The target is a plasmid stabilization protein from Saprospirales. Its site combines an exposed strand near the N-terminus with the neighbouring helices, and the binder is a nanobody. All structures and binding changes here are computed, not measured.

Target sequence: MEPTYQIVLSSGAQQNLRDIYDYLHDHVSLETAEHVKEGLEAAIARLSQSPEANGLLKGHSSSIVYRRVLKWSYRIIFTIEEKQLIVVVIRVDNQKMSPSSLENLP

Starting nanobody: QVQLVESGGGLVRPGGSLRLSCAASGSISNLYSMGWYRQAPGKQRELVARITRYGIATYADSVKGRFTISRDNAKNAVYLQMNSLKPEDTAVYYCNAAKNWRGTTQYWGQGTQVTVSS

In silico complex, binder last:
Amino acid sequence: MEPTYQIVLSSGAQQNLRDIYDYLHDHVSLETAEHVKEGLEAAIARLSQSPEANGLLKGHSSSIVYRRVLKWSYRIIFTIEEKQLIVVVIRVDNQKMSPSSLENLP
Amino acid sequence: QVQLVESGGGLVRPGGSLRLSCAASGSISNLYSMGWYRQAPGKQRELVARITRYGIATYADSVKGRFTISRDNAKNAVYLQMNSLKPEDTAVYYCNAAKNWRGTTQYWGQGTQVTVSS
Repeated sequence: MEPTYQIVLSSGAQQNLRDIYDYLHDHVSLETAEHVKEGLEAAIARLSQSPEANGLLKGHSSSIVYRRVLKWSYRIIFTIEEKQLIVVVIRVDNQKMSPSSLENLP
Repeated sequence: QVQLVESGGGLVRPGGSLRLSCAASGSISNLYSMGWYRQAPGKQRELVARITRYGIATYADSVKGRFTISRDNAKNAVYLQMNSLKPEDTAVYYCNAAKNWRGTTQYWGQGTQVTVSS
């Protein structure tokens, strides 16, 4: 049986999700904002199983191993603390952000 | 309506551990999130830990690595395991639940005292 990881959101990732929701609510609709929030949360929750099967994040200067999963136009960036069975989601952003956005990874 | 009842508080020495429990009336599966806030004398109430119905957890920076939140839907309960306690953790700890993600409907317990002192 594969181990189950606890999912933890960093404060940055929480703010990212809030910003995404607020933008969609204000500029598209409540229905779209709720739909996107639900889909992103479901995608994050699935990382509790086999998080290491997701691809490595490329194009960053940090020595920390980051991985990513894609949902719609969004990129969910996370790390794995394997000894503790914890996945830490550190960022949720749009895939089409400029390359410089990756230089601010913790 | 949801009623929340905390238990497990007490007096403990620095470095010790406590486990807080929060029992909810009715099923907690309909609640978006449950968690713990704390308030020390003369300070504002602050978030300690929160867990969503998806099992996604959030922690205050001051407790990361020391505290663990968990949710047991079968027992209609949320727990806070507090390890490596410090005098700074002394506060009244409140169980909280939010019905929706926006937090427009929230429920609060009456609080349980945690005192960390030598």

Numbering runs sequentially along each chain, not by an antibody scheme. At the outset, the binder's CDR2 lies along the target strand: Ala57 makes backbone hydrogen bonds with target Ile7 and Leu9, while Ile56 sits between strand and helix. Binder Tyr32, Arg53 and Tyr54 face the acidic patch of target Glu38 and Glu41, and Trp101 and Arg102 of CDR3 reach target Tyr21. Each mutant is made from, and compared with, the best design so far, the incumbent.

## Mutant 1: Y59N

With Y59N, binding to the target drops, per the model. Tyr59 in CDR2 rests against target Val8, which the shorter, polar asparagine only grazes, so the ring probably provides useful cover for this hydrophobic side chain. Binder Tyr54 also loses its hold on target Glu38. The starting design stays.

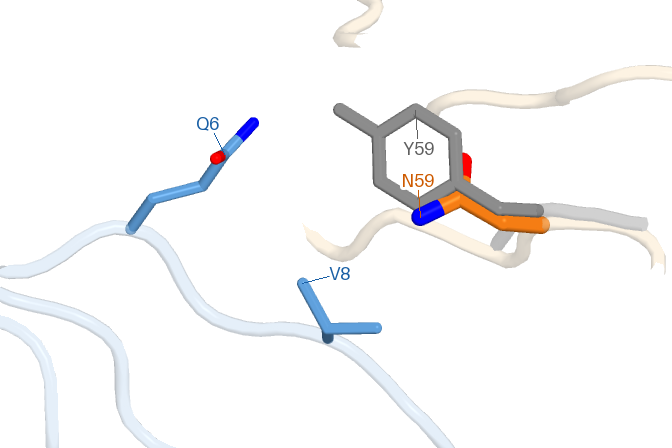
Y59N beside target Gln6 and Val8, with the old side chain in gray, the new one in orange and target residues in blue. Here and below, any dashes link polar atoms that lie close in one sampled model; some don't hold up in repeat predictions, and the text doesn't count them.

## Mutant 2: A57H

A57H seems to diminish predicted affinity. Histidine keeps the backbone pairing, lies against target Gln6 and Val8, and hydrogen-bonds to the backbone of target Ile7. Elsewhere, binder Asp61 gains a hydrogen bond to target Ser11, but binder Arg53 loses its salt bridge to target Glu38. Accommodating the ring may shift the loop at a net cost, and the replacement is dropped.

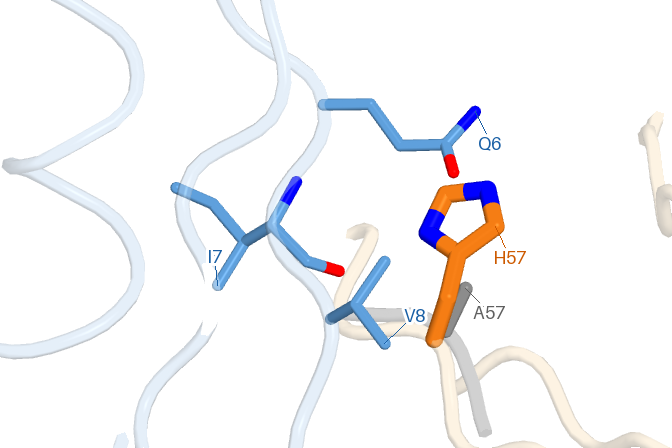
A57H with target Gln6, Ile7 and Val8.

## Mutant 3: I56Y+Y59I+R102S

I56Y+Y59I+R102S is a large loss for predicted binding. The nanobody can no longer be placed reliably, so there are no new contacts to read. Ile56 had been tucked among target Ile7, Leu9, Glu41 and Ile44, where tyrosine may be too bulky, but the replacements facing target Val8 and Tyr21 could contribute too. None is kept.

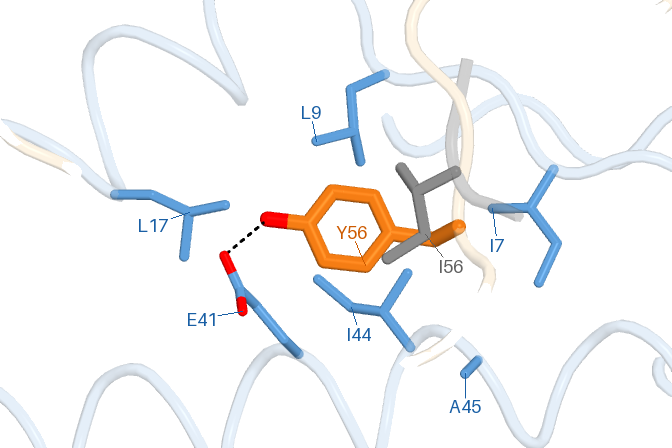
I56Y with target Ile7, Leu9, Leu17, Glu41, Ile44 and Ala45.

## Mutant 4: R50S+A57I+Y59S

Upon R50S+A57I+Y59S, the complex is predicted to form less readily. Ile57 adds contact with target Gln6 and Val8, but the serines give up Arg50's hydrogen bond to target Gln14 and Tyr59's contact with target Val8. Binder Tyr54 also packs less against target Glu38. These losses could mask a useful isoleucine, though this mutant cannot tell us. The incumbent stands.

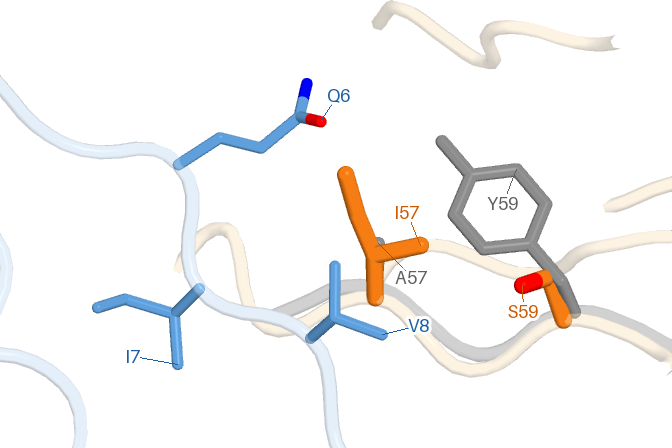
A57I and Y59S with target Gln6, Ile7 and Val8.

## Mutant 5: A57L

With A57L, modelled binding rises. Leucine preserves the backbone hydrogen bonds to target Ile7 and Leu9 and lays its side chain across target Gln6, Ile7 and Val8. Unlike histidine, it costs no contact elsewhere, so the gain plausibly comes from extra buried surface on an undisturbed interface. This mutant becomes the incumbent.

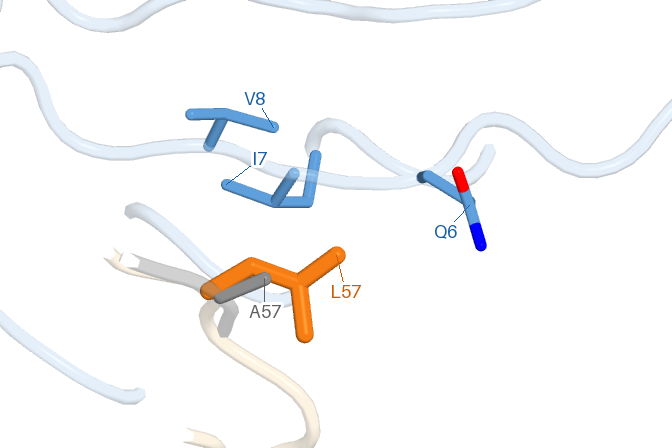
A57L with target Gln6, Ile7 and Val8.

## Mutant 6: Y54F+I56V+R102S

Y54F+I56V+R102S appears to weaken computed affinity. Tyr54 hydrogen-bonded to target Glu38 and lay along that helix, whereas Phe54 touches only target Glu41. Val56 keeps isoleucine's partners and adds target Ala45, Ser102 still meets target Tyr21, and binder Thr52 now engages target Glu41. The thinner contact at position 54 is the visible loss, but it cannot be separated from the other replacements. All are dropped.

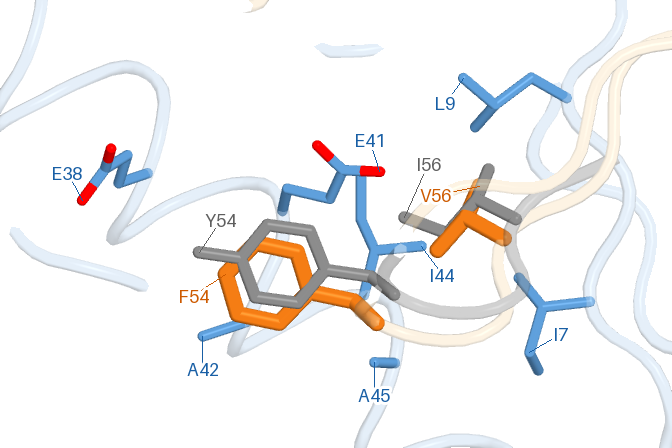
I56V and Y54F with target Ile7, Leu9, Glu38, Glu41, Ile44 and Ala45.

## Mutant 7: Y54F+L57F+R102S

Y54F+L57F+R102S is a loss for modelled binding. Phe54 again retains only target Glu41, and Ser102 now merely brushes target Tyr21. Phe57 holds the backbone pairing but gives up leucine's packing against target Ile7. Binder Asp61 gains a hydrogen bond to target Ser11, while binder Tyr59 comes away from target Val8, perhaps crowded by the new ring. The A57L design remains the incumbent.

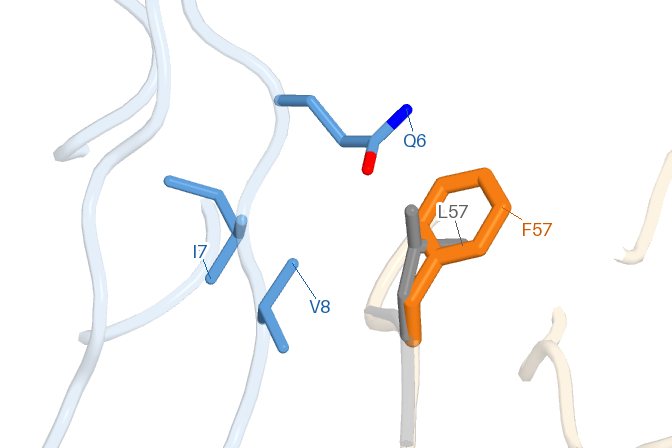
L57F with target Gln6, Ile7 and Val8.

## Mutant 8: Y54W

Upon Y54W, the complex is expected to form about as readily. The indole spreads over target Glu38, Glu41, Ala42 and Ala45, trading tyrosine's hydrogen bond to Glu38 for one to Glu41. This helix face apparently has room for a larger ring without rewarding it, and Tyr54 stays.

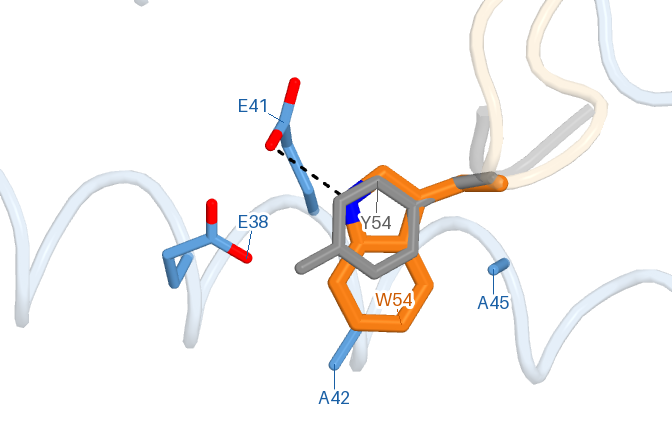
Y54W with target Glu38, Glu41, Ala42 and Ala45.

## Mutant 9: W101M

W101M seems to enhance predicted affinity. In the incumbent, this CDR3 tryptophan contacts target Leu17, Arg18, Tyr21 and Lys37. Methionine keeps the last two and turns toward target Glu34 and Glu38. A flexible, unbranched side chain may fit the aliphatic stems of these charged residues better than a rigid indole does. The incumbent is now A57L+W101M.

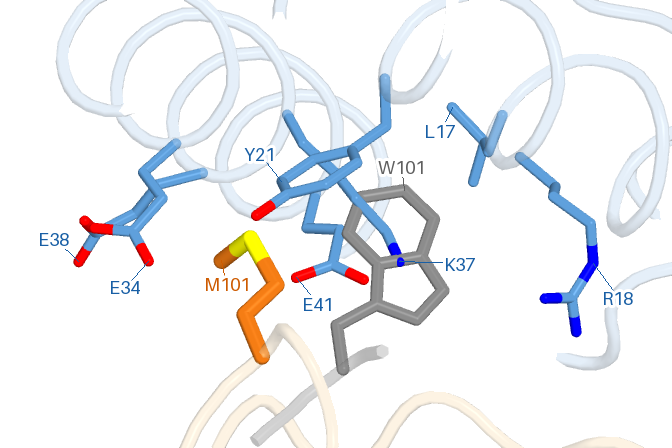
W101M with target Leu17, Arg18, Tyr21, Glu34, Lys37 and Glu38.

## Mutant 10: Y32R

Y32R is roughly binding-neutral in the model. Tyr32 in CDR1 touches and hydrogen-bonds to target Glu41, while arginine forms salt bridges with both target Glu38 and Glu41. The charges match, but desolvating and ordering a long side chain may cancel the benefit. Tyrosine is retained.

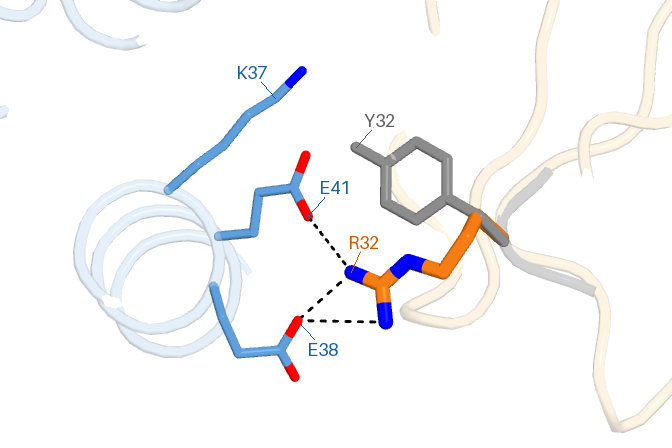
Y32R with target Lys37, Glu38 and Glu41.

## Mutant 11: T52H+R53K+R102N

With T52H+R53K+R102N, predicted binding drops sharply, and no trustworthy arrangement of the complex emerges. In the incumbent, Thr52 has no stable partner, Arg53 pairs with target Glu38, and Arg102 leans on target Tyr21. Disturbing CDR2 and CDR3 together may be too much, but the contacts cannot identify a cause. The incumbent is unchanged.

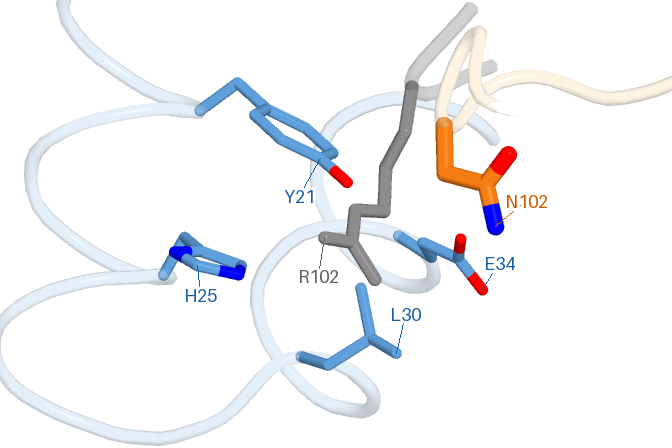
R102N, laid onto the earlier design's pose, with target Tyr21, His25, Leu30 and Glu34.

## Mutant 12: R53E+Y54I+L57Y

R53E+Y54I+L57Y seems to diminish computed affinity greatly. Glu53 loses arginine's salt bridge to target Glu38 and brings negative charge toward an acidic helix, a plausible liability. Ile54 keeps only target Glu41, while Tyr57 retains leucine's partners. In CDR3, Met101 leaves target Glu34, and new salt bridges from Arg102 to target Asp22 and Asp26 do not compensate. No single replacement can be blamed, and none goes forward.

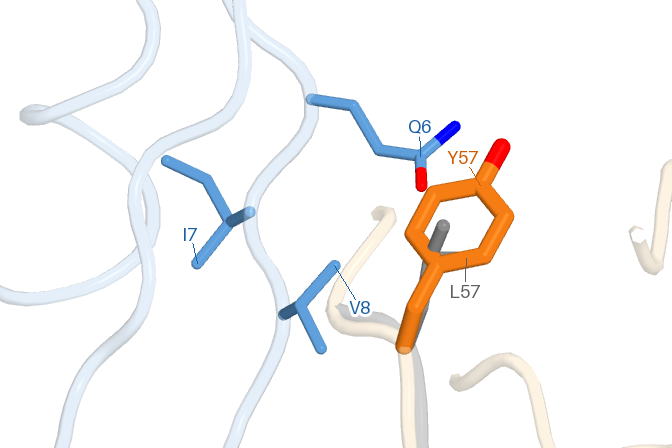
L57Y with target Gln6, Ile7 and Val8.

## Mutant 13: Y54L+N100R+R102N

Y54L+N100R+R102N is a gain for predicted binding. Where Asn100 of CDR3 had no lasting contact, Arg100 forms a salt bridge with target Glu34, and the backbone of binder Met101 gains a hydrogen bond to target Lys37. Asn102 still rests on target Tyr21. Leu54 keeps target Glu41 and Ala45 but gives up Glu38 and Ala42, so tyrosine's hydrogen bond is dispensable in this setting. The new charge pair is an attractive explanation, though it is not tested alone. All three replacements join the incumbent.

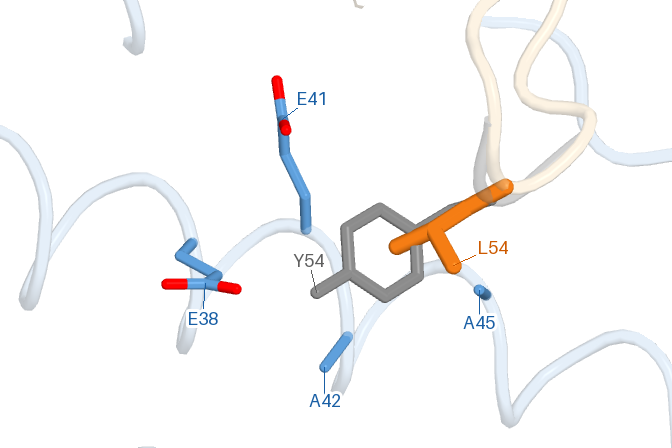
Y54L with target Glu38, Glu41, Ala42 and Ala45.

## Mutant 14: T52H

Upon T52H, the modelled complex forms about as readily. Unlike the threonine, His52 in CDR2 reaches target Glu41, touching it and forming a hydrogen bond. The salt bridge from binder Arg53 to target Glu38, not evident in the current incumbent, reappears, but binder Met101 loses its backbone bond to target Lys37. The changes seem to offset each other, and Thr52 stays.

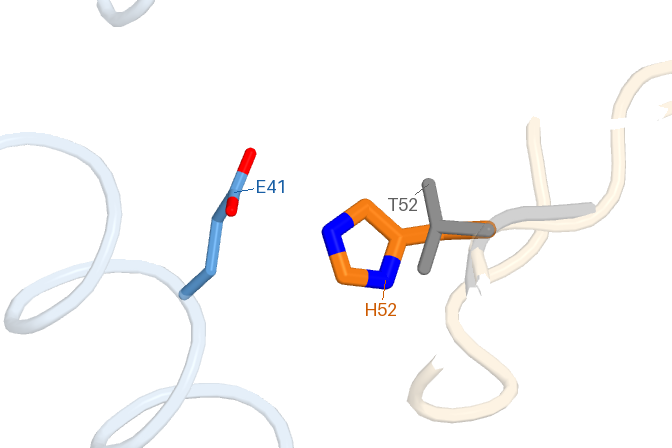
T52H with target Glu41.

## Mutant 15: I56V+L57A+M101W

With I56V+L57A+M101W, binding falls steeply, per the model, and the nanobody's position becomes uncertain. This undoes the earlier gains of Leu57 on the target strand and Met101 on the helices, while shortening Ile56 beside target Ile7 and Leu9. Loosening both loops together probably explains the result. The incumbent holds.

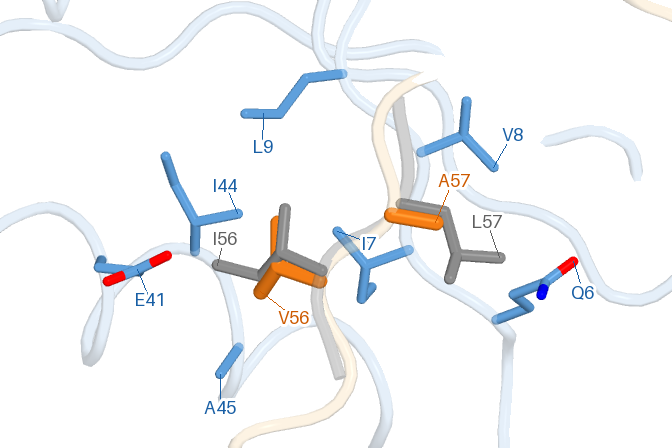
I56V and L57A with target Gln6 to Leu9, Glu41, Ile44 and Ala45.

## Mutant 16: I56E+L57G+Y59A

I56E+L57G+Y59A appears to cut predicted affinity severely, again leaving no dependable structure of the complex. Judging from the incumbent, Glu56 would put a charge among target Ile7, Leu9 and Ile44, next to target Glu41. Gly57 and Ala59 would uncover target Val8, and glycine may also loosen the paired backbone. Any of these could matter, and none is adopted.

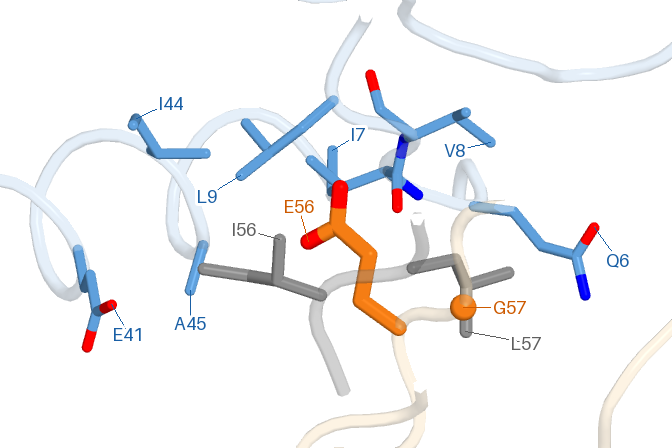
I56E and L57G, laid onto the earlier design's pose, with target Gln6 to Leu9, Glu41, Ile44 and Ala45.

## The resulting design

The overall best is mutant 13, which carries Y54L+A57L+N100R+W101M+R102N relative to the start. It is predicted to bind far better than the starting nanobody, and its interface is modelled with confidence.

Final nanobody: QVQLVESGGGLVRPGGSLRLSCAASGSISNLYSMGWYRQAPGKQRELVARITRLGILTYADSVKGRFTISRDNAKNAVYLQMNSLKPEDTAVYYCNAAKRMNGTTQYWGQGTQVTVSS

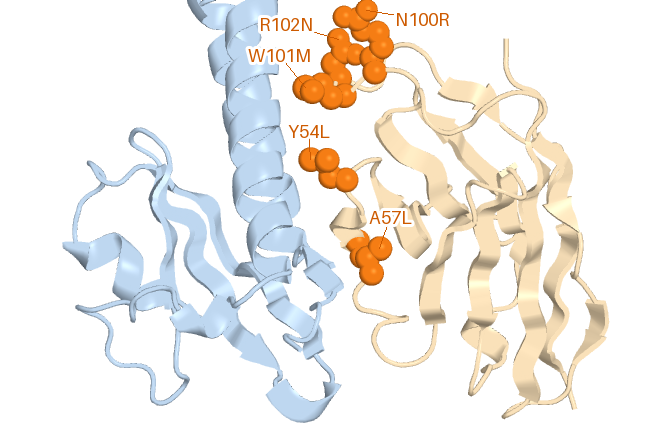
The whole final complex, with the target in pale blue, the binder in pale orange and side chains that differ from the start as orange spheres.

The predictions favor a binder whose CDR2 pairs, backbone to backbone, with target Ile7 and Leu9 and surrounds that pairing with hydrophobic contact: isoleucine at 56 between strand and helix, leucine at 57 across the strand, and tyrosine at 59 over target Val8. In CDR3 they favor flexible methionine at 101 against target Tyr21 and the helix around Lys37. Arginine at 100 opposite target Glu34, asparagine at 102 and leucine at 54 are supported as a set. Binder Tyr32 on target Glu41 and binder Thr58 on target Gln14 complete the interface.

Extra bulk or polar contacts around target Glu41, from binder positions 32, 52 or 54, bring no clear predicted gain. The predictions disfavor histidine at 57 and asparagine at 59. Less certainly, since the evidence comes from combined replacements, they also argue against aromatic rings at 57, replacing Ile56, and negative charge at 53 or 56, facing the target's acidic helix.